# Editing a minibinder against an IS200/IS605 family transposase

The starting design is a helical minibinder of 68 residues, set against an IS200/IS605 family transposase from a Planctomycetota bacterium.

Target sequence: MAHTKTRLLVHLVFATKDRSAIITPAVKPKLEGYMVGILDNMRVHLHRLNSVADHTHLLIDLPATIAMAELVNKLKANSSRLMNEALRGSKFAWQRGYGGFSISQNHVDLVVEYIKAQEEHHRKVTLKEELERLLEKYDFVGDPEFSGG

Starting binder: MSLYEKLYEEFYEFAKKNPKKAMDLLKKADKKKGGSDAFEKMFKEMAAKGLLSKKGQKLFQEMMKELQ

Structure prediction before any mutation:
Amino acid sequence: MAHTKTRLLVHLVFATKDRSAIITPAVKPKLEGYMVGILDNMRVHLHRLNSVADHTHLLIDLPATIAMAELVNKLKANSSRLMNEALRGSKFAWQRGYGGFSISQNHVDLVVEYIKAQEEHHRKVTLKEELERLLEKYDFVGDPEFSGG
Amino acid sequence: MSLYEKLYEEFYEFAKKNPKKAMDLLKKADKKKGGSDAFEKMFKEMAAKGLLSKKGQKLFQEMMKELQ
């Protein structure tokens, strides 16, 4: 392990439960600050994070020592717990499932800019349309849970 | 960009560079029972502790002027 080097760049996408628009401008900085801290605690390098009302995008380096499902589960569980402790009278919950798409080093800047521009992007494109485009781009056979809206 | 968007980016960059401090600030802000302005209170605390960049201090001053 001390002599192991990996570069596993993953674009992660996951949504709020029932795609509810609970990531408001007031919620967004708090949620993302918690997520950055959670990723740091797991020693996961974050290139960019950006959330819109009903979903979030991240570009990370996946450590060789953590399964992607474990990373996402811990990120979801800890962020929802912290948000629910912070939010009075409202529930914060993530939807089951996530999209994870490996990218090449040559595309890091392009994906970072795509993630930064999510608010503008979603004035024109729904989450469902974005997920369908991502699945097509990465040549997936349709996934009812991921694409089921 | 709106003032909110500029403050958001300032906080985002701070959190990336100082994840443990950002987490602590957010938790302390959540424990202080004070209306919907937890983000404002967090920036006030950051300013008081000298944690804002020069750009962040200018944005904070602009935020305080708009709250008058």

Binder helices 1 and 2 lie against the target helix that carries Pro29 through Asp40. Helix 1 also reaches the target strand containing Arg48 and Leu49, while helix 3 meets target Pro29.

Every structure and binding outcome here is computed, not measured. Each design edits the current lead, the best binder so far, and is compared with it. Residues belong to the binder unless marked as the target's.

## Tyr8 to Asp and Asp30 to Gln

What happens with aspartate at 8 and glutamine at 30?

Prediction: The modelled interaction gets weaker. Tyr8 in helix 1 touches target Lys28 and hydrogen-bonds to target Glu32. Asp30 in helix 2 forms a salt bridge with target Lys30, which neutral glutamine cannot keep. The variant has no reliable placement, and either edit could be responsible.

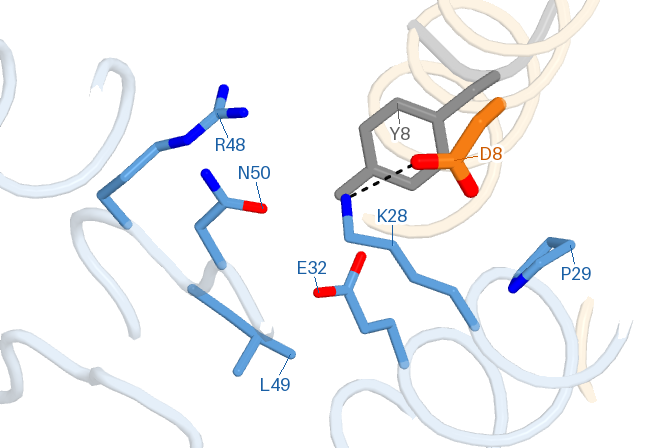
Tyr8 to Asp near target Lys28 and Glu32, with the old side chain gray, the new one orange and target residues blue. In every panel, a dashed line is a polar contact in that particular model; the text goes by what most predictions agree on, which may be fewer bonds.

## Glu9 to Asp

Does shortening this helix 1 acid matter?

Prediction: It brings a predicted loss. Glu9 forms a salt bridge with target Arg48. Aspartate keeps the charge but may lack the reach, though its placement is uncertain.

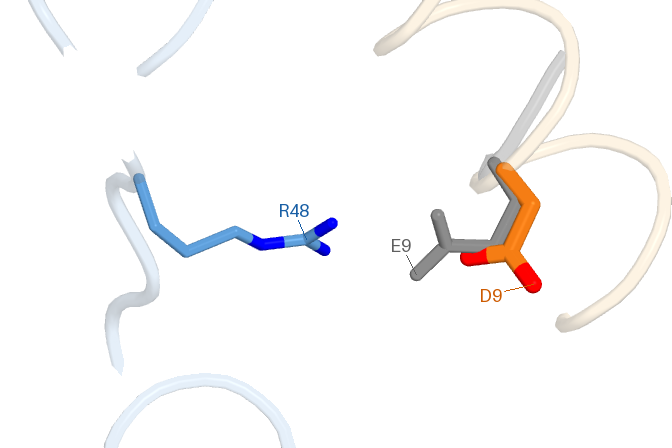
Glu9 to Asp beside target Arg48.

## Met23 to Arg

How does arginine fare at 23, in helix 2?

Prediction: The predicted loss is large. Met23 nestles against target Tyr34, Gly37 and Leu82. No dependable pose emerges with arginine, whose charge probably suits this mostly nonpolar patch poorly.

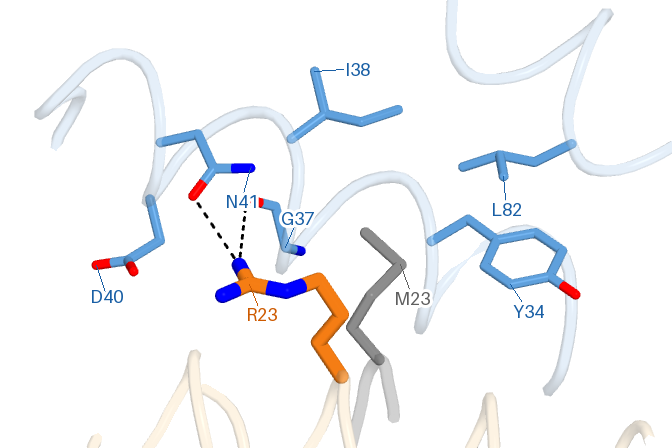
Met23 to Arg near target Tyr34, Gly37 and Leu82.

## Phe11 to Arg and Lys20 to Arg

What do arginines at 11 and 20 do?

Prediction: The modelled interaction gets much weaker, leaving the pose unresolved. Phe11 in helix 1 covers target Pro29 and Gly33, while Lys20 in helix 2 pairs with target Asp40. Replacing the nonpolar ring is the bigger chemical change, but neither edit is tested alone.

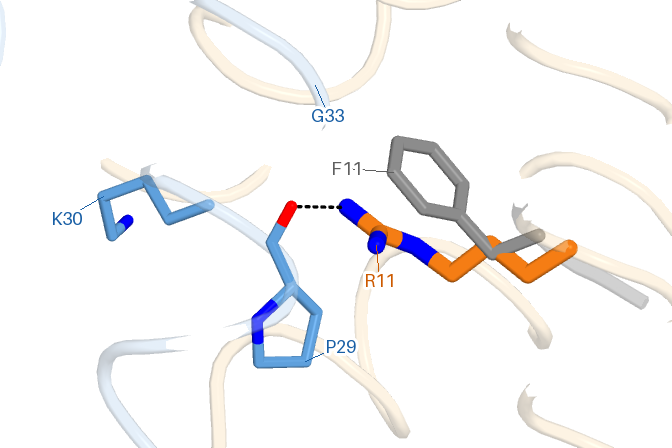
Phe11 to Arg near target Pro29 and Gly33.

## Tyr12 to Trp and Leu52 to Phe

What follows from enlarging residues 12 and 52?

Prediction: A large predicted loss follows, with no trustworthy pose. Tyr12 in helix 1 lies against target Arg48 and Leu49, hydrogen-bonding to the latter's backbone. Tryptophan may not reproduce that geometry. Leu52, in a loop, has no lasting target contact, but its edit could also contribute.

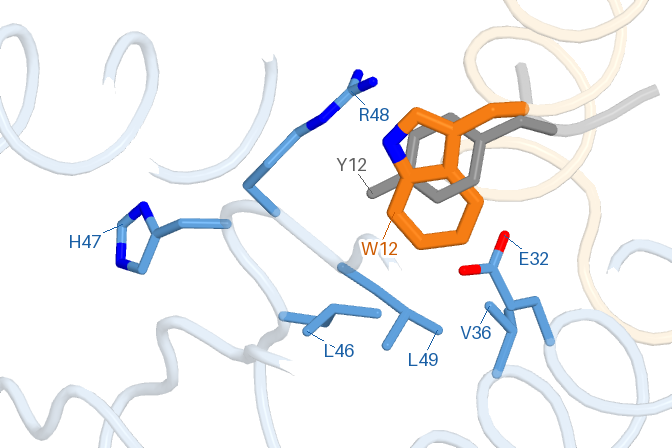
Tyr12 to Trp near target Arg48 and Leu49.

## Tyr12 to Phe

What if Tyr12 gives up only its hydroxyl?

Prediction: The modelled interaction becomes far weaker. Phenylalanine keeps the ring but cannot hydrogen-bond to the backbone of target Leu49. The binder no longer settles into a clear position, suggesting that this bond anchors it.

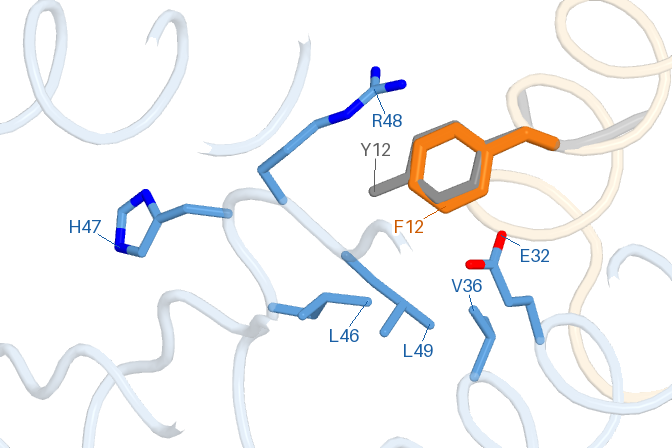
Tyr12 to Phe near target Arg48 and Leu49.

## Asp30 to Tyr

How does an aromatic ring do at 30?

Prediction: It causes a large predicted loss, and the placement is uncertain. Asp30 pairs with target Lys30, hydrogen-bonds to target Tyr34 and touches target Ala86. A bulky, neutral tyrosine probably disrupts this compact polar arrangement.

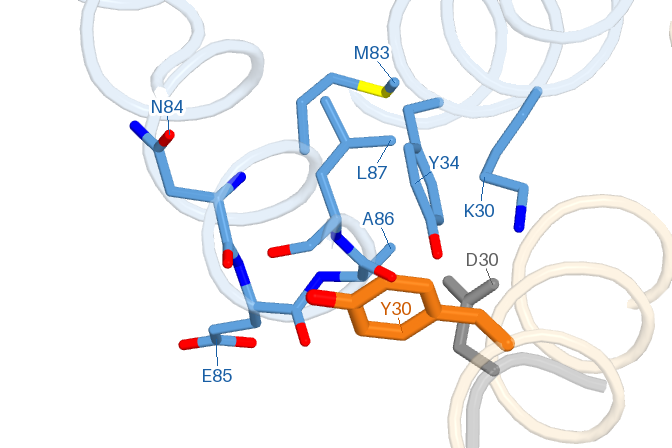
Asp30 to Tyr, laid onto the earlier pose, near target Lys30, Tyr34 and Ala86.

## Tyr8 to Ser and Lys33 to Gly

What comes of shrinking residues 8 and 33?

Prediction: The modelled interaction gets stronger, and both edits enter the current lead. Ser8 touches target Pro29 instead of target Lys28 and Glu32. Loop residue Gly33 grazes target Arg88, where lysine had no stable contact.

Elsewhere, Tyr12 and Ala15 gain contact with target Val36, and Glu13 forms a salt bridge with target Arg48. Tyr4 loses its hydrogen bond to target Pro25, Phe11 its contact with target Gly33, and Asp30 its packing against target Lys30. Helix 1 may be settling differently, but neither edit alone can be credited.

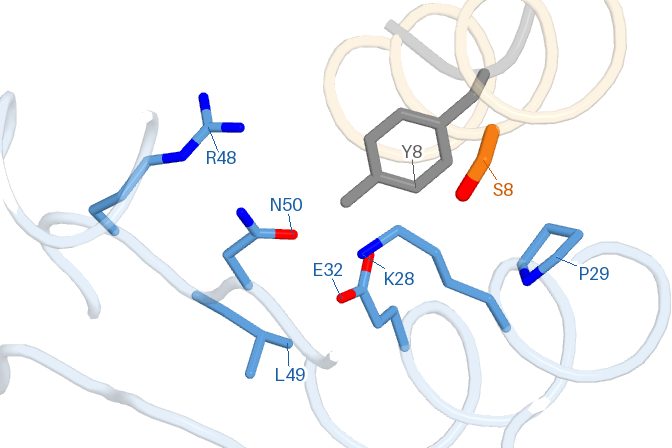
Tyr8 to Ser near target Lys28, Pro29 and Glu32.

## Pro19 to Tyr and Leu26 to Gln

How does helix 2 take tyrosine at 19 and glutamine at 26?

Prediction: The result is a large predicted loss, without a reliable pose. Pro19 rests against target Asp40, and Leu26 against target Lys30, Gly33 and Tyr34. Extra bulk at 19, polarity at 26, or both may spoil the fit between the helices.

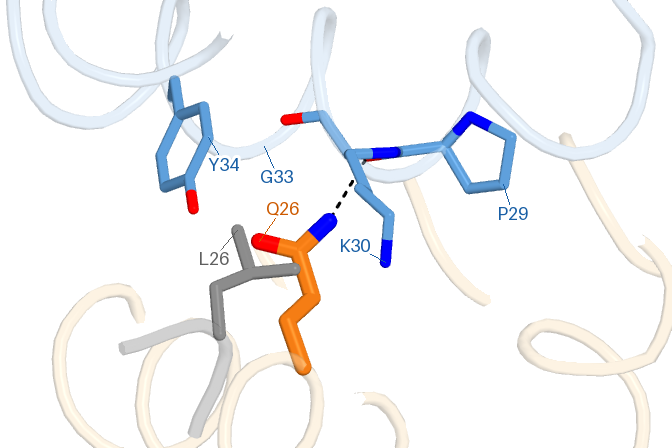
Leu26 to Gln near target Lys30, Gly33 and Tyr34.

## Lys16 to Trp

What does tryptophan do at 16, in helix 1?

Prediction: It weakens the modelled interaction. The current lead's Lys16 hydrogen-bonds to the backbone of target Leu46 and His47. Tryptophan leans on target Leu46 and keeps only that bond. The Glu13 bridge to target Arg48 and the Ala15 contact with target Val36 also disappear, perhaps because the large ring displaces the helix.

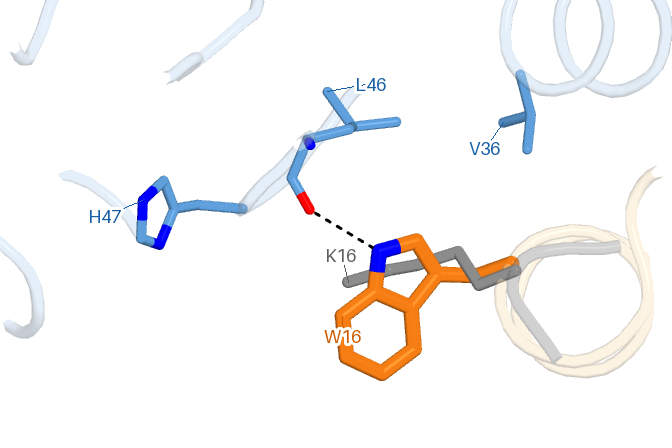
Lys16 to Trp near target Val36, Leu46 and His47.

## Tyr12 to Trp and Phe39 to Leu

How do tryptophan at 12 and leucine at 39 combine?

Prediction: Together they give a large predicted loss and an uncertain pose. Tyr12 contacts target Val36, Arg48 and Leu49, while Phe39 in helix 3 meets target Pro29. Earlier results at 12 cast suspicion on the missing tyrosine hydroxyl, though this pair cannot isolate it.

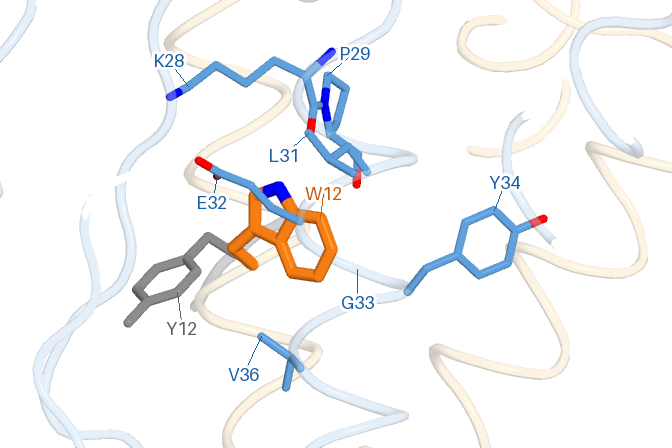
Tyr12 to Trp, laid onto the earlier pose, near target Glu32, Gly33 and Val36.

## Leu26 to Tyr

What changes with tyrosine at 26?

Prediction: The modelled interaction gets much weaker, and no clear placement emerges. Leu26 fits over target Gly33, between target Lys30 and Tyr34. Glycine allows helices to approach closely, so a larger ring may force them apart.

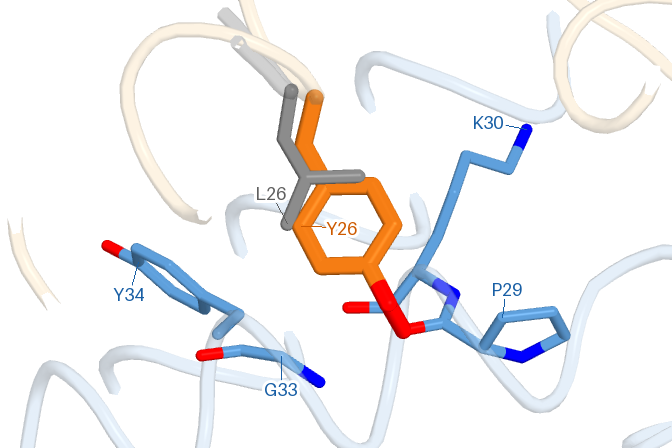
Leu26 to Tyr near target Lys30, Gly33 and Tyr34.

## Phe39 to Ala

Does removing the ring at 39 matter?

Prediction: The modelled interaction is about unchanged, so the current lead stays. Ala39 touches target Ala26 instead of target Pro29, and a backbone hydrogen bond between Asp30 and target Arg88 is lost. The ring appears dispensable.

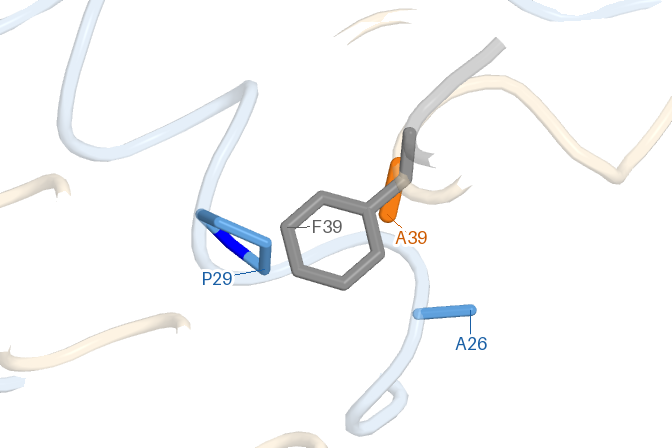
Phe39 to Ala near target Ala26 and Pro29.

## Gly35 to Trp

What happens when this loop glycine becomes tryptophan?

Prediction: There is a predicted loss. Trp35 contacts target Ala26, Pro29 and Lys30 and hydrogen-bonds to the first one's backbone. However, backbone hydrogen bonds linking Gly35 to target Lys30 and Asp30 to target Arg88 disappear. Glycine's bond and flexibility may matter more than added surface.

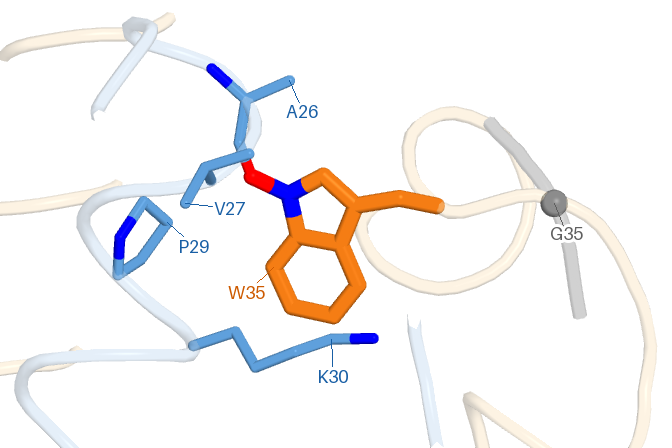
Gly35 to Trp, with the old binder laid onto the new pose, near target Ala26, Pro29 and Lys30.

## Phe39 to Leu

How does leucine at 39 fare by itself?

Prediction: It yields a predicted gain and joins the current lead. Leucine meets target Pro29 just as phenylalanine does, so the contacts do not explain the gain. The result points further to Trp12 as the cause of the earlier paired loss.

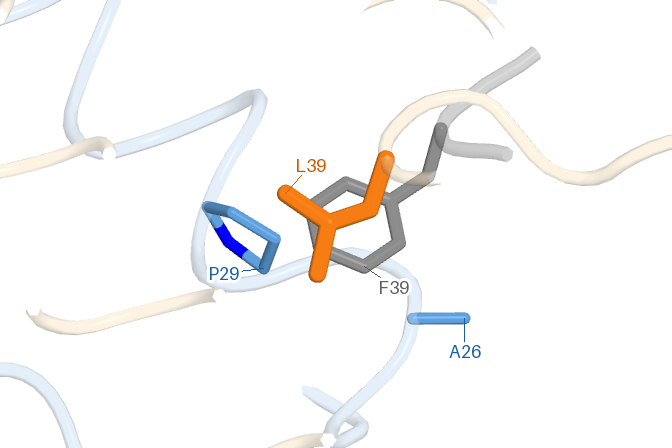
Phe39 to Leu near target Ala26 and Pro29.

## Lys16 to Met

What does methionine do at 16?

Prediction: The modelled interaction gets stronger, and the edit is carried forward. Lysine's hydrogen bond to the backbone of target His47 gives way to nonpolar contacts with target Val36 and Leu46, while Tyr12 loses touch with target Val36. Slim, flexible methionine probably fits this hydrophobic patch better than charged lysine or bulky tryptophan.

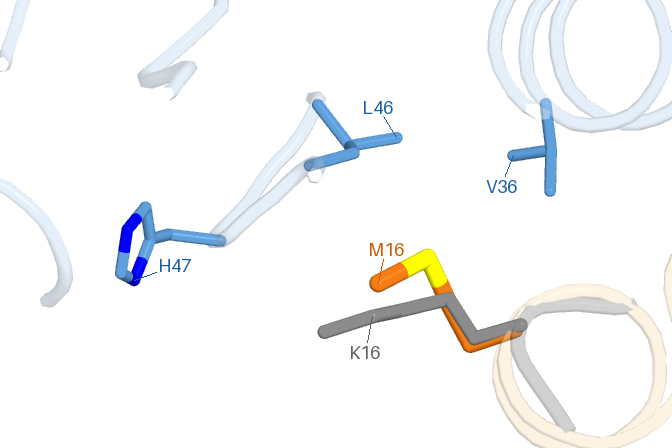
Lys16 to Met near target Val36, Leu46 and His47.

## Met23 to Leu and Asp30 to Ser

What results from leucine at 23 and serine at 30?

Prediction: The predicted loss is large, and the pose is undetermined. Branched leucine may not match methionine's reach across target Tyr34, Gly37 and Leu82, and serine cannot form a salt bridge with target Lys30. Their effects cannot be separated.

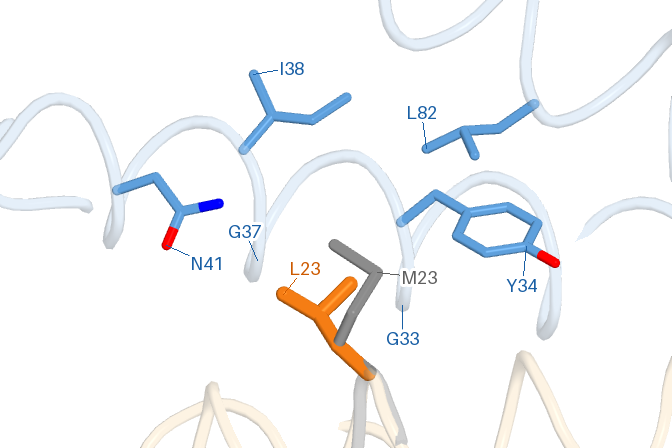
Met23 to Leu, laid onto the earlier pose, near target Tyr34, Gly37 and Leu82.

## Glu40 to Ile and Ala47 to Glu

How does helix 3 take isoleucine at 40 and glutamate at 47?

Prediction: The modelled interaction becomes far weaker. Neither position consistently touches the target before or after, so contacts offer no explanation. An effect on the binder's own fold is possible.

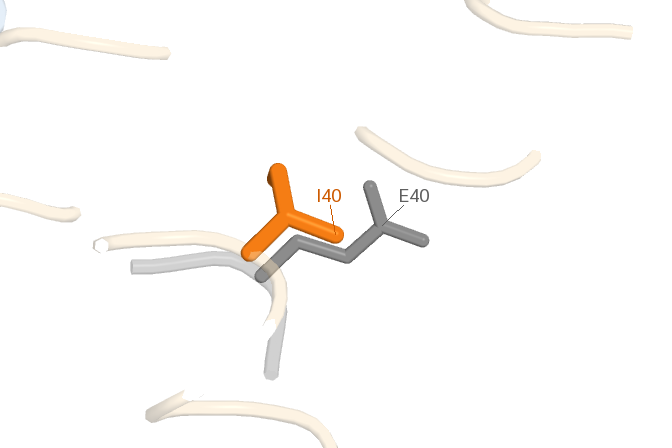
Glu40 to Ile, with no target residue close enough to draw.

## Lys27 to Glu and Gln61 to Glu

What do glutamates at 27 and 61 change?

Prediction: The modelled interaction holds roughly steady, and neither edit is kept. Lys27 in helix 2 only brushes target Tyr34 and Leu82, and Glu27 brushes just the former. Position 61 in helix 4 makes no sustained contact either way. Such marginal roles may explain the tolerance.

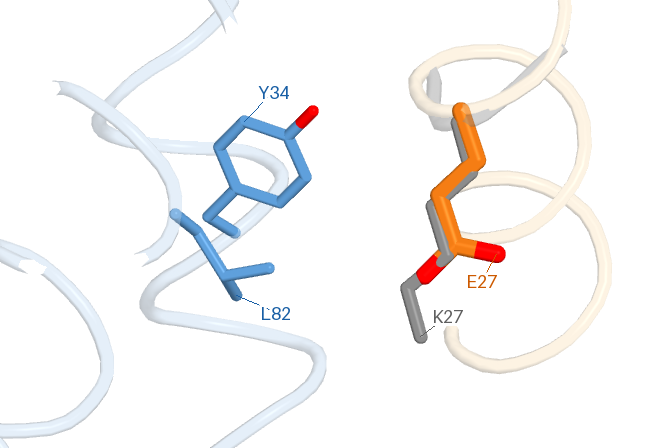
Lys27 to Glu near target Tyr34 and Leu82.

## The final design and what the target wants

The best design carries Tyr8 to Ser, Lys16 to Met, Lys33 to Gly and Phe39 to Leu. It shows a large predicted gain over the start, with a confidently modelled interface.

Final binder: MSLYEKLSEEFYEFAMKNPKKAMDLLKKADKKGGGSDALEKMFKEMAAKGLLSKKGQKLFQEMMKELQ

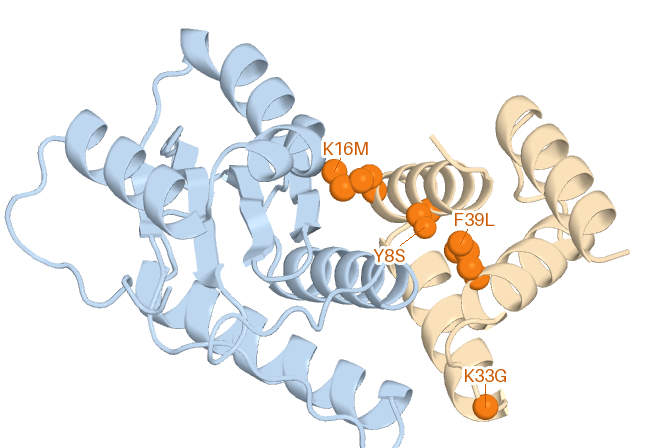
The final complex, with the target pale blue, the binder pale orange and side chains that differ from the start as orange spheres.

Along the target strand, the predictions favor Tyr12, whose hydroxyl reaches the backbone of target Leu49, and the longer acid Glu9 opposite target Arg48. Nearby, they favor flexible, nonpolar Met16 against target Val36 and Leu46.

Along the target helix, they favor hydrophobic side chains of moderate size: Met23 and Leu26 around target Gly33, Tyr34 and Gly37, and Leu39 on target Pro29. Salt bridges flank this patch, from Lys20 to target Asp40 and from Asp30 to target Lys30. Ser8 and Gly33 are supported only as a pair.

The predictions argue against replacing Tyr12, shortening Glu9, putting arginine at 23, or introducing bulky aromatics at 16, 26, 30 or 35. Positions away from the interface also call for care, as the paired edits at 40 and 47 show.